The target is a cupin domain-containing protein from a Euryarchaeota archaeon.

Target sequence: MKKVQIPSVTRLSDVKTQICDDGIETDFVSTEVWDLGLYFMEPGMTTIVFSTEEKDDGTADEWYGWAYEFYYIVQGEFTVWYSRDADKLRKKRAKSLVLREGDVASYPPNWKYMVQNTGKIPGSFFWGKTKPRQGVKVRLIPPKRIIR

Starting binder sequence: MKRKLTEEEREAKFARALRLVRSYLRRNFGEDIVTVTVKFKYPDHEELTLKTTRGNEFELEMDEDGRVFLQLVKRA

Co-folded model of the target and the binder:
């Protein structure tokens, strides 16, 4: 029997956040279905390479398993590179999309991604990511104390 | 890659984090840091208290692995 879930609110001021090398991560919600959060980046900051591919080939920095992800751009301008080849991403020789304030980016499964604040001001985006299917052991850069 | 950070490396990382946090608080909370006070400093755990223009207090913490965290701890 599954627990009854009730509606909730998570306020930015109530969340413990982590200052990473490539930005500031705020994790609002983690359920059995999805994770929701906010990411803040100074101009020029670039994320790690992350993968939503069905199998982990070991070349991305994080592997989430088969998952959908989206961004909503709260402020600033970002460039997203996508490829199945992590080296192309790190060399910025992959296809890309430019995201501006108010835009929604949709990230289907089976890609690797890398994101940079390519604007002139600090920026942030709200993000959501589905969980992989039960039993999939993802490979994440491990913060021992944060997340979930 | 997995070696422990020196005291100098920890101080540099903490200072960098504070600069990023200053920008973050300004943009996301509309607050500027007014004072920074060392709450305590141990070899494996350091904390700063950040007081802001709105009277809020945040805690900036570095753990034994050099990960840095921010949390609102006192509302005005």
């Amino acid at each position: 029997m599954k627990k009854v879930q009730i509606p909730s609110v998570t306020r930015l001021s109530d969340v413990k956040t982590q200052i990473c090398d490539d930005g500031i991560e705020t994790d609002f919600v983690s359920t059995e279905v999805w994770d929701l959060g906010l990411y803040f980046m100074e101009p020029g900051m670039t994320t790690i390479v992350f993968s939503t591919e069905e199998k982990d080939d070991g070349t991305a920095d994080e592997w989430y398993g088969w998952a959908y992800e989206f961004y909503y751009i709260v402020q600033g301008e970002f460039t997203v590179w996508y490829s199945r080849d992590a080296d192309k991403l790190r060399k910025k020789r992959a296809k890309s999309l430019v995201l501006r304030e108010g835009d929604v980016a949709s990230y289907p499964p089976n890609w690797k991604y890398m994101v940079q604040n390519t604007g002139k001001i600090p920026g942030s985006f709200f993000w959501g990511k589905t969980k992989p299917r039960q039993g999939v052991k993802v490979r994440l850069i491990p913060p021992k104390r944060i997340i979930r | 890659m997995k070696r422990k950070l020196t005291e100098e490396e920890r101080e540099a990382k903490f200072a960098r984090a504070l600069r990023l946090v200053r920008s973050y608080l300004r943009r996301n909370f509309g607050e500027d840091i007014v004072t920074v006070t060392v709450k305590f400093k141990y070899p494996d755990h350091e904390e700063l208290t950040l007081k802001t223009t709105r009277g809020n207090e945040f805690e900036l913490e570095m753990d034994e692995d050099g990960r840095v965290f921010l949390q609102l701890v006192k509302r005005a």

All structures and outcomes described here are computed predictions, and none has been measured in an experiment.

What happens with the swap L70R in strand 4 of the binder?

Result: The variant is strongly disfavored by the calculation. Binder R70 keeps leucine's backbone hydrogen bonds to target T17 and adds contact with target I19. The likely cost is placing a charge in largely nonpolar surroundings. The starting design remains the parent sequence, on which new swaps are made.

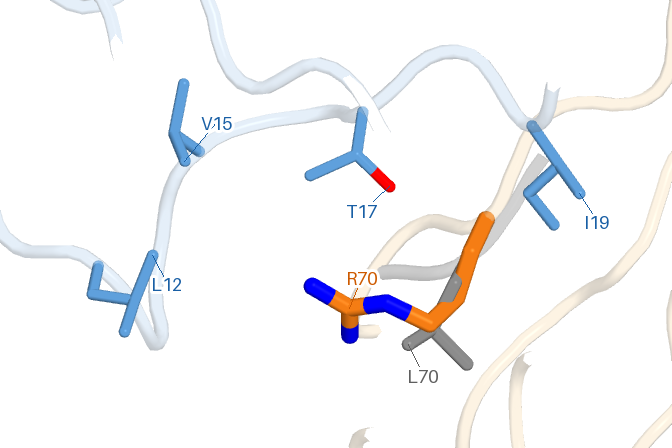
L70R near target L12, V15, T17 and I19, with the old side chain in gray, the new one in orange and target residues in blue. In every panel, a dashed line is a polar contact in that particular model; the text follows the consensus of the predictions, so the two can differ.

How does the binder fare with L20M/S23T, both in helix 1?

Result: The pair is predicted to boost binding. Binder M20 stays against target G23 and I24, leaves target F40, E42 and M45, and reaches target I19. Binder T23 preserves serine's contact with target F40 and hydrogen bond to target E42, and now also rests against target E42 and P122. A flexible methionine and an extra methyl group may fit this surface better, though neither is tested alone. Both swaps enter the parent sequence.

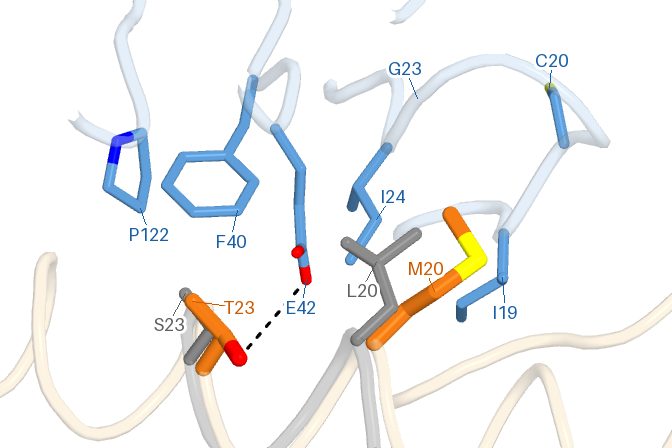
L20M/S23T with target I19, G23, I24, F40, E42 and P122.

What about D65N/R67A, which removes charges from a binder loop and strand 4?

Result: The calculation is about indifferent, and the parent sequence stays. Binder A67 largely gives up arginine's contact with target P143, while binder N65 picks it up, so the changes may offset each other.

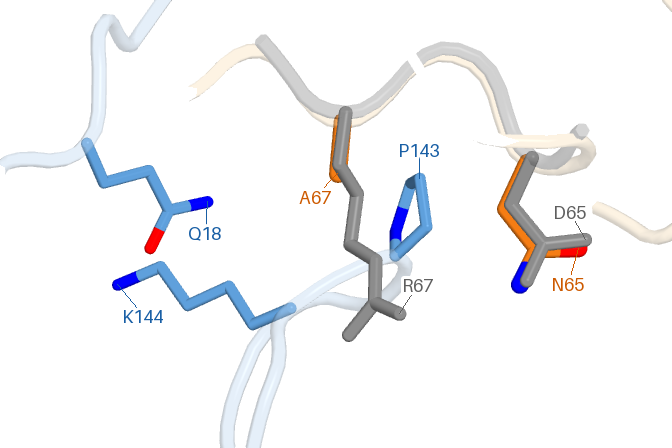
D65N/R67A beside target Q18, P143 and K144.

What follows from R19Y/E61L/R75Q, in the binder's helix 1, strand 3 and tail?

Result: These swaps are expected to reduce affinity and are dropped. Binder L61 loses the salt bridge to target K16, and binder Q75 loses both the salt bridge to target D14 and the hydrogen bond to target S13. Binder position 19 only grazes target E42 either way. The missing charge pairs plausibly outweigh a new hydrogen bond from binder D65 to the backbone of target R145.

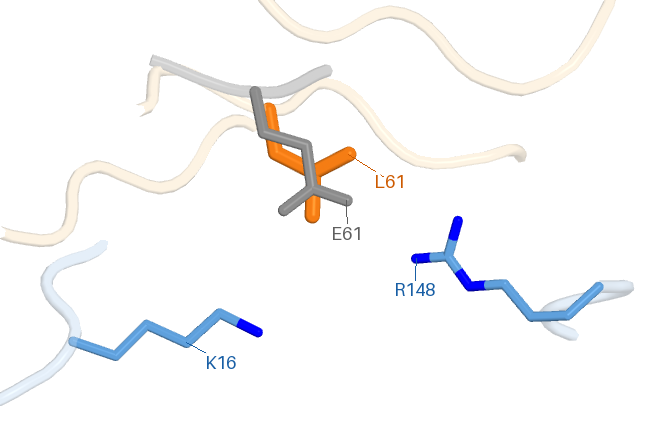
E61L with target K16 and R148.

What does R27V do in the binder's helix 1?

Result: It outperforms the parent sequence in silico and is carried forward. Valine retains the contacts with target F40 and P122, although arginine's hydrogen bond to target Q75 disappears, as does the one from binder T23 to target E42. A compact nonpolar side chain may suit those target rings better than a long, charged one.

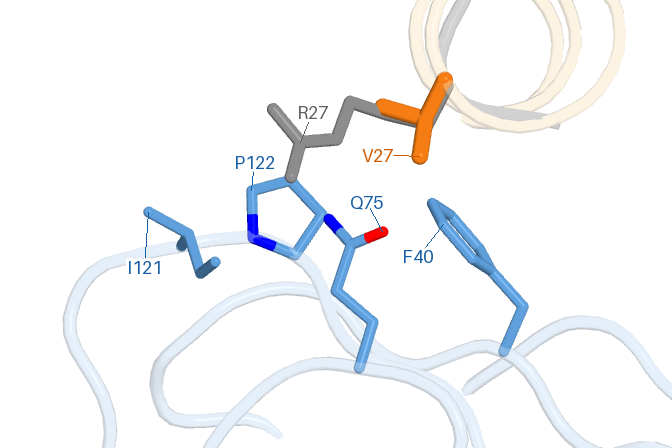
R27V near target F40, Q75, I121 and P122.

How does R67K, which keeps a positive charge in the binder's strand 4, compare?

Result: Predicted binding is essentially unchanged, and the swap is not kept. Arginine lies against target P143, whereas lysine only brushes target Q18 and P143, suggesting that this contact matters little.

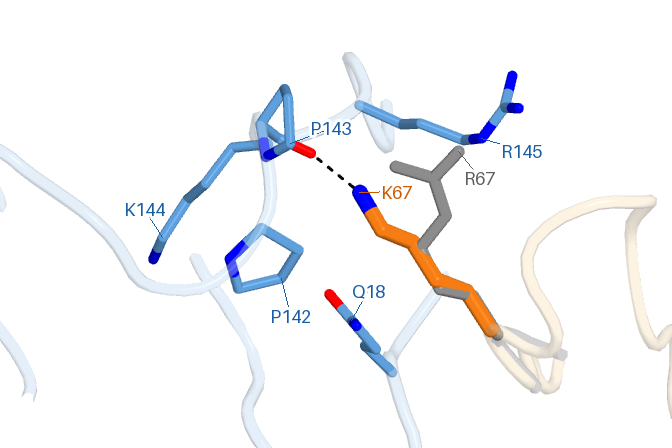
R67K alongside target Q18 and P142 through R145.

And E8A, early in the binder's helix 1?

Result: It is expected neither to help nor to hurt, so the parent sequence stands. Neither side chain has a lasting contact with the target.

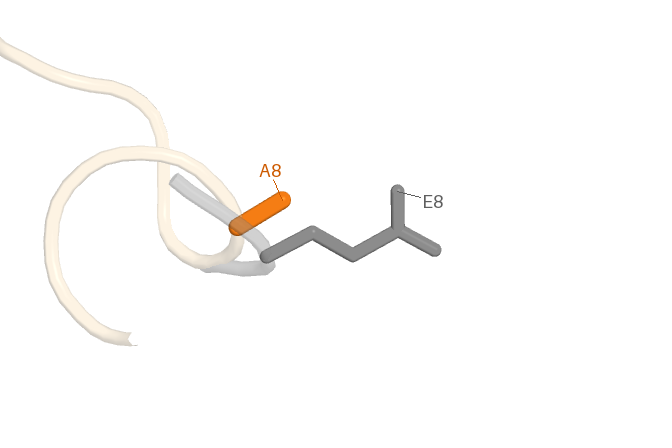
E8A, with no target residue close enough to be drawn.

What comes of V27T/N28M/G66R, spanning the binder's helix 1 and strand 4?

Result: The variant performs about like the parent sequence in silico and is set aside. Binder M28 adds target L12 and S124 to asparagine's contact with target F40, and binder M20 gains target M45. Binder T27 keeps target F40 but loses target P122, while binder position 66 stays off the interface. Gains and losses may cancel.

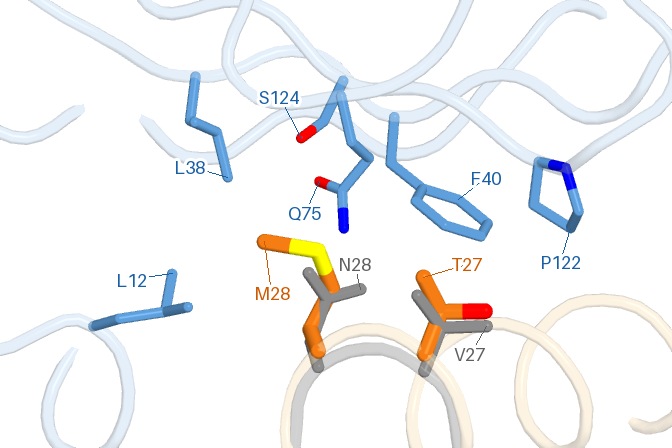
V27T/N28M among target L12, F40, P122 and S124.

What if the binder's helix 1 carries V21R?

Result: The swap is expected to hurt greatly and is discarded. Binder V21 sits against target I19, but with arginine the complex cannot be modelled reliably, so there are no new contacts to interpret. A long, charged side chain probably cannot fit this small nonpolar site.

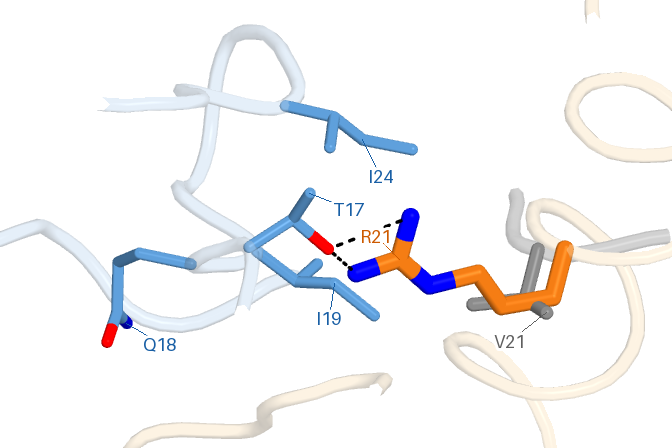
V21R near target T17, Q18, I19 and I24.

How does the binder respond to F29N in helix 1?

Result: Expected affinity hardly moves, and the parent sequence is retained. Asparagine loses the ring's contacts with target L12 and S13. Other losses include the salt bridge from binder R75 to target D14, while binder M20 gains target M45. The contacts do not explain why so much loss is tolerated.

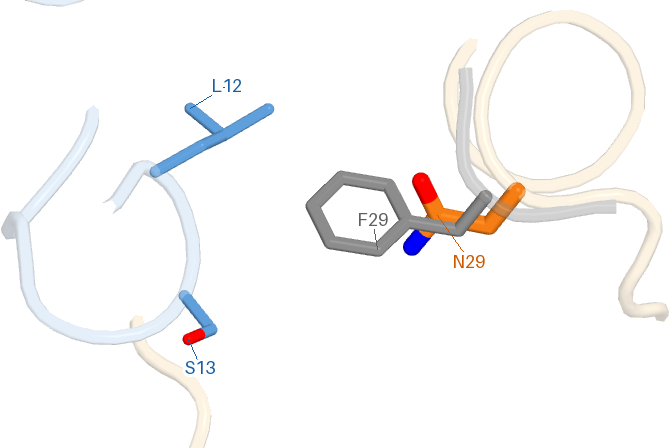
F29N beside target L12 and S13.

What is the effect of Y24V, in the same binder helix?

Result: It is predicted to diminish binding sharply and is not adopted. Tyrosine spans target I24 and F40, whereas valine reaches only target I24. Binder V27 also slips off target P122. Gains elsewhere, including a salt bridge from binder R16 to target D21, do not compensate, which suggests that this hydrophobic patch needs the reach of a large ring.

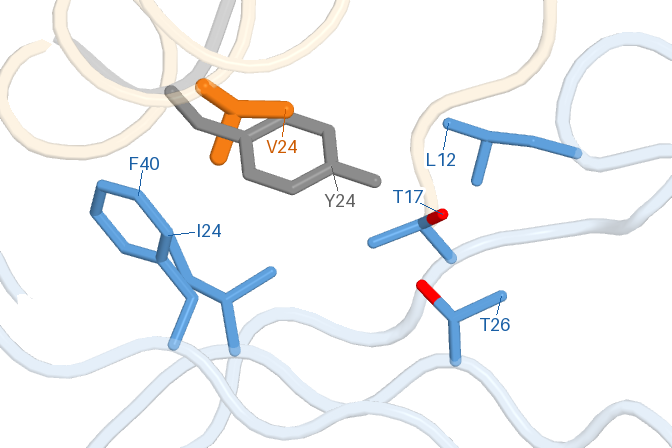
Y24V with target L12, T17, I24, T26 and F40.

Where does R16K/L60W, in helix 1 and strand 3, leave the binder?

Result: It underperforms by a wide margin in silico, and the parent sequence stays. Binder K16 keeps the hydrogen bond to the backbone of target D21 and adds target M45. Binder W60 presses on target I19, which leucine scarcely reaches, while binder A17 and M20 lose that residue and binder E61 loses its salt bridge to target K16. Tryptophan may crowd its neighbors, but its effect is not isolated.

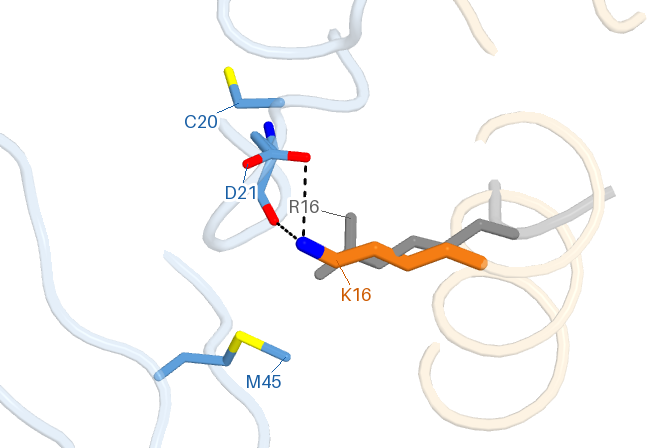
R16K near target C20, D21 and M45.

What about N28M/L48Q/F58W, in the binder's helix 1, strand 2 and strand 3?

Result: The combination is expected to enhance affinity and becomes the parent sequence. Binder M28 keeps target F40 and extends to target S124. Binder position 48 remains out of contact, and binder W58 just begins to brush target S13. Better packing by methionine is plausible, but N28M also appears in an earlier neutral variant, so changes within the binder's own fold may contribute.

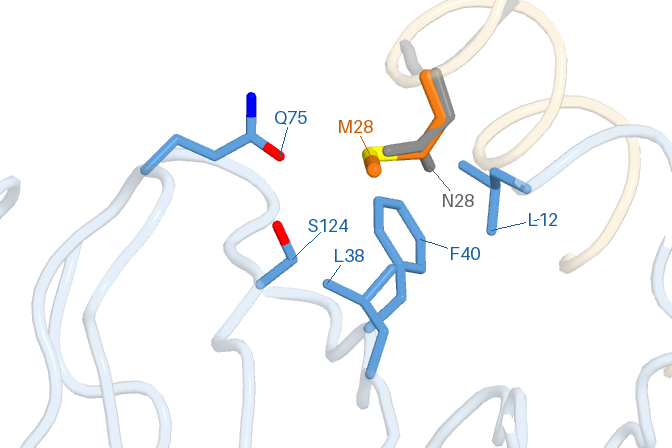
N28M among target L12, L38, F40, Q75 and S124.

How does K13L/F29Y/E61Q, in the binder's helix 1 and strand 3, turn out?

Result: It is disfavored by the calculation and left behind. Binder L13 gains target R145 and I146, and binder Y29 adds a hydrogen bond to the backbone of target S13. Binder Q61, however, replaces the salt bridge to target K16 with a hydrogen bond. Losing the charge pair may cost more than the additions return.

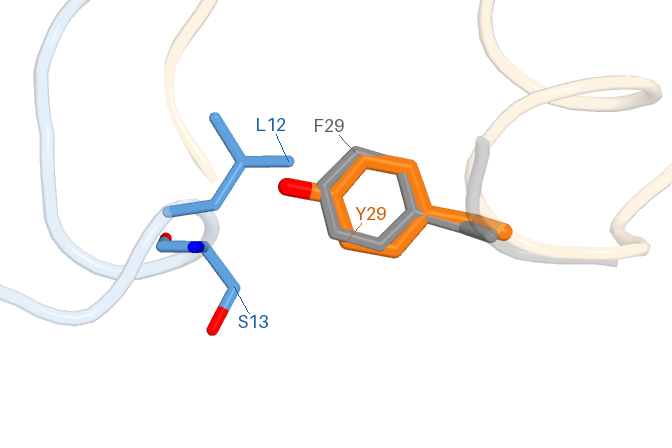
F29Y with target L12 and S13.

What does R19I/L70M/R75F bring to the binder's helix 1, strand 4 and tail?

Result: It is predicted to diminish binding, so the parent sequence holds. Binder I19 makes no lasting contact. Binder M70 maintains backbone pairing with target T17 and leans on target T17 and I19, but loses leucine's additional hydrogen bond to target T17. Binder F75 trades the salt bridge to target D14 for contact with target S13, and binder A17 leaves target I19. With so much shifting, no single swap can be blamed.

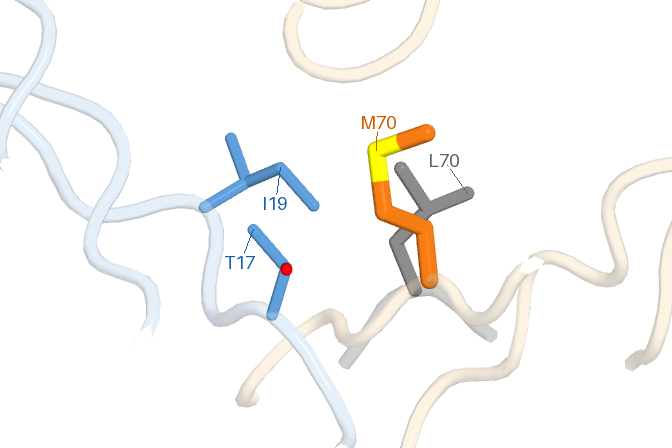
L70M next to target T17 and I19.

What happens with V68L/R75S, in the binder's strand 4 and tail?

Result: The variant underperforms in silico and is dropped. Like valine, binder L68 meets target I19 through both backbone and side chain, but binder A17 loses that residue, perhaps displaced by the larger leucine. Binder S75 also forfeits the salt bridge to target D14. Either change could be responsible.

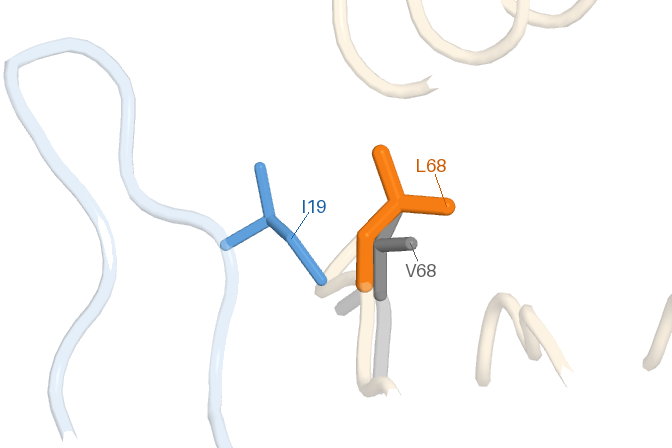
V68L beside target I19.

How does M20K/F69L/Q71G, in the binder's helix 1 and strand 4, compare?

Result: These swaps are expected to hurt and are not kept. Binder K20 retains target I19 but exchanges target G23 and I24 for target D21, whose backbone loses its hydrogen bond from binder R16. Binder L69 keeps target Q18 but loses target K16, which binder G71 also hardly reaches. Thinner packing in both regions is a likely explanation.

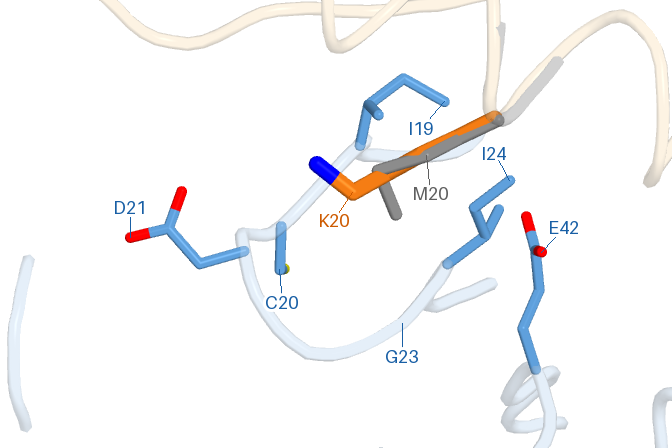
M20K near target I19, D21, G23 and I24.

What does M20F/F69Y/L70A do in those same binder segments?

Result: It is expected to reduce affinity greatly, and the parent sequence stays. Binder F20 adds target F40, E42 and M45, binder Y69 adds target T17, and binder A70 preserves its backbone hydrogen bonds. Apart from binder A17 losing target I19, the contacts offer little explanation. Alanine may leave a cavity, or phenylalanine may push the helix out of place.

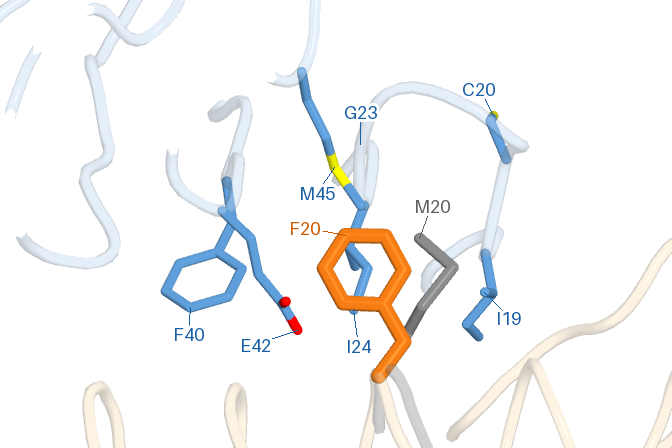
M20F among target I19, G23, I24, F40, E42 and M45.

The best design overall carries L20M/S23T/R27V/N28M/L48Q/F58W. It far outperforms the starting binder in silico, and its interface is predicted with confidence.

Final sequence: MKRKLTEEEREAKFARALRMVRTYLRVMFGEDIVTVTVKFKYPDHEEQTLKTTRGNEWELEMDEDGRVFLQLVKRA

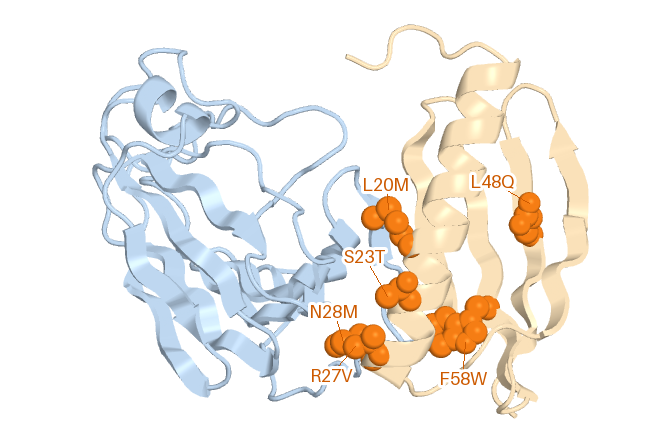
The whole final complex, with the target in pale blue, the binder in pale orange and side chains that differ from the start as orange spheres.

For this target, the predictions favor a binder that combines strand pairing with a mostly nonpolar helix face. Binder V68 and L70 pair through their backbones with target I19 and T17, and every variant replacing either fares worse even though the pairing survives. Around target I19, the preference is for small or flexible nonpolar side chains, as in binder A17, V21 and M20. The patch formed by target I24, F40 and P122 favors a large aromatic at binder position 24 and a compact hydrophobe at 27, accompanied by binder T23 and M28.

At the edges, the predictions lean toward an acid at binder position 61 for target K16, an arginine at binder position 75 for target D14, and binder F69 and Q71 against target K16. That evidence comes from combined swaps, and the bridge to target D14 is lost in one variant without evident cost. Binder positions 8, 29 and 67 tolerate the replacements tried. The calculation argues against arginine at binder positions 21 and 70, against shrinking binder Y24 and, less certainly, against extra bulk around target I19, since every variant that separates it from binder A17 is disfavored.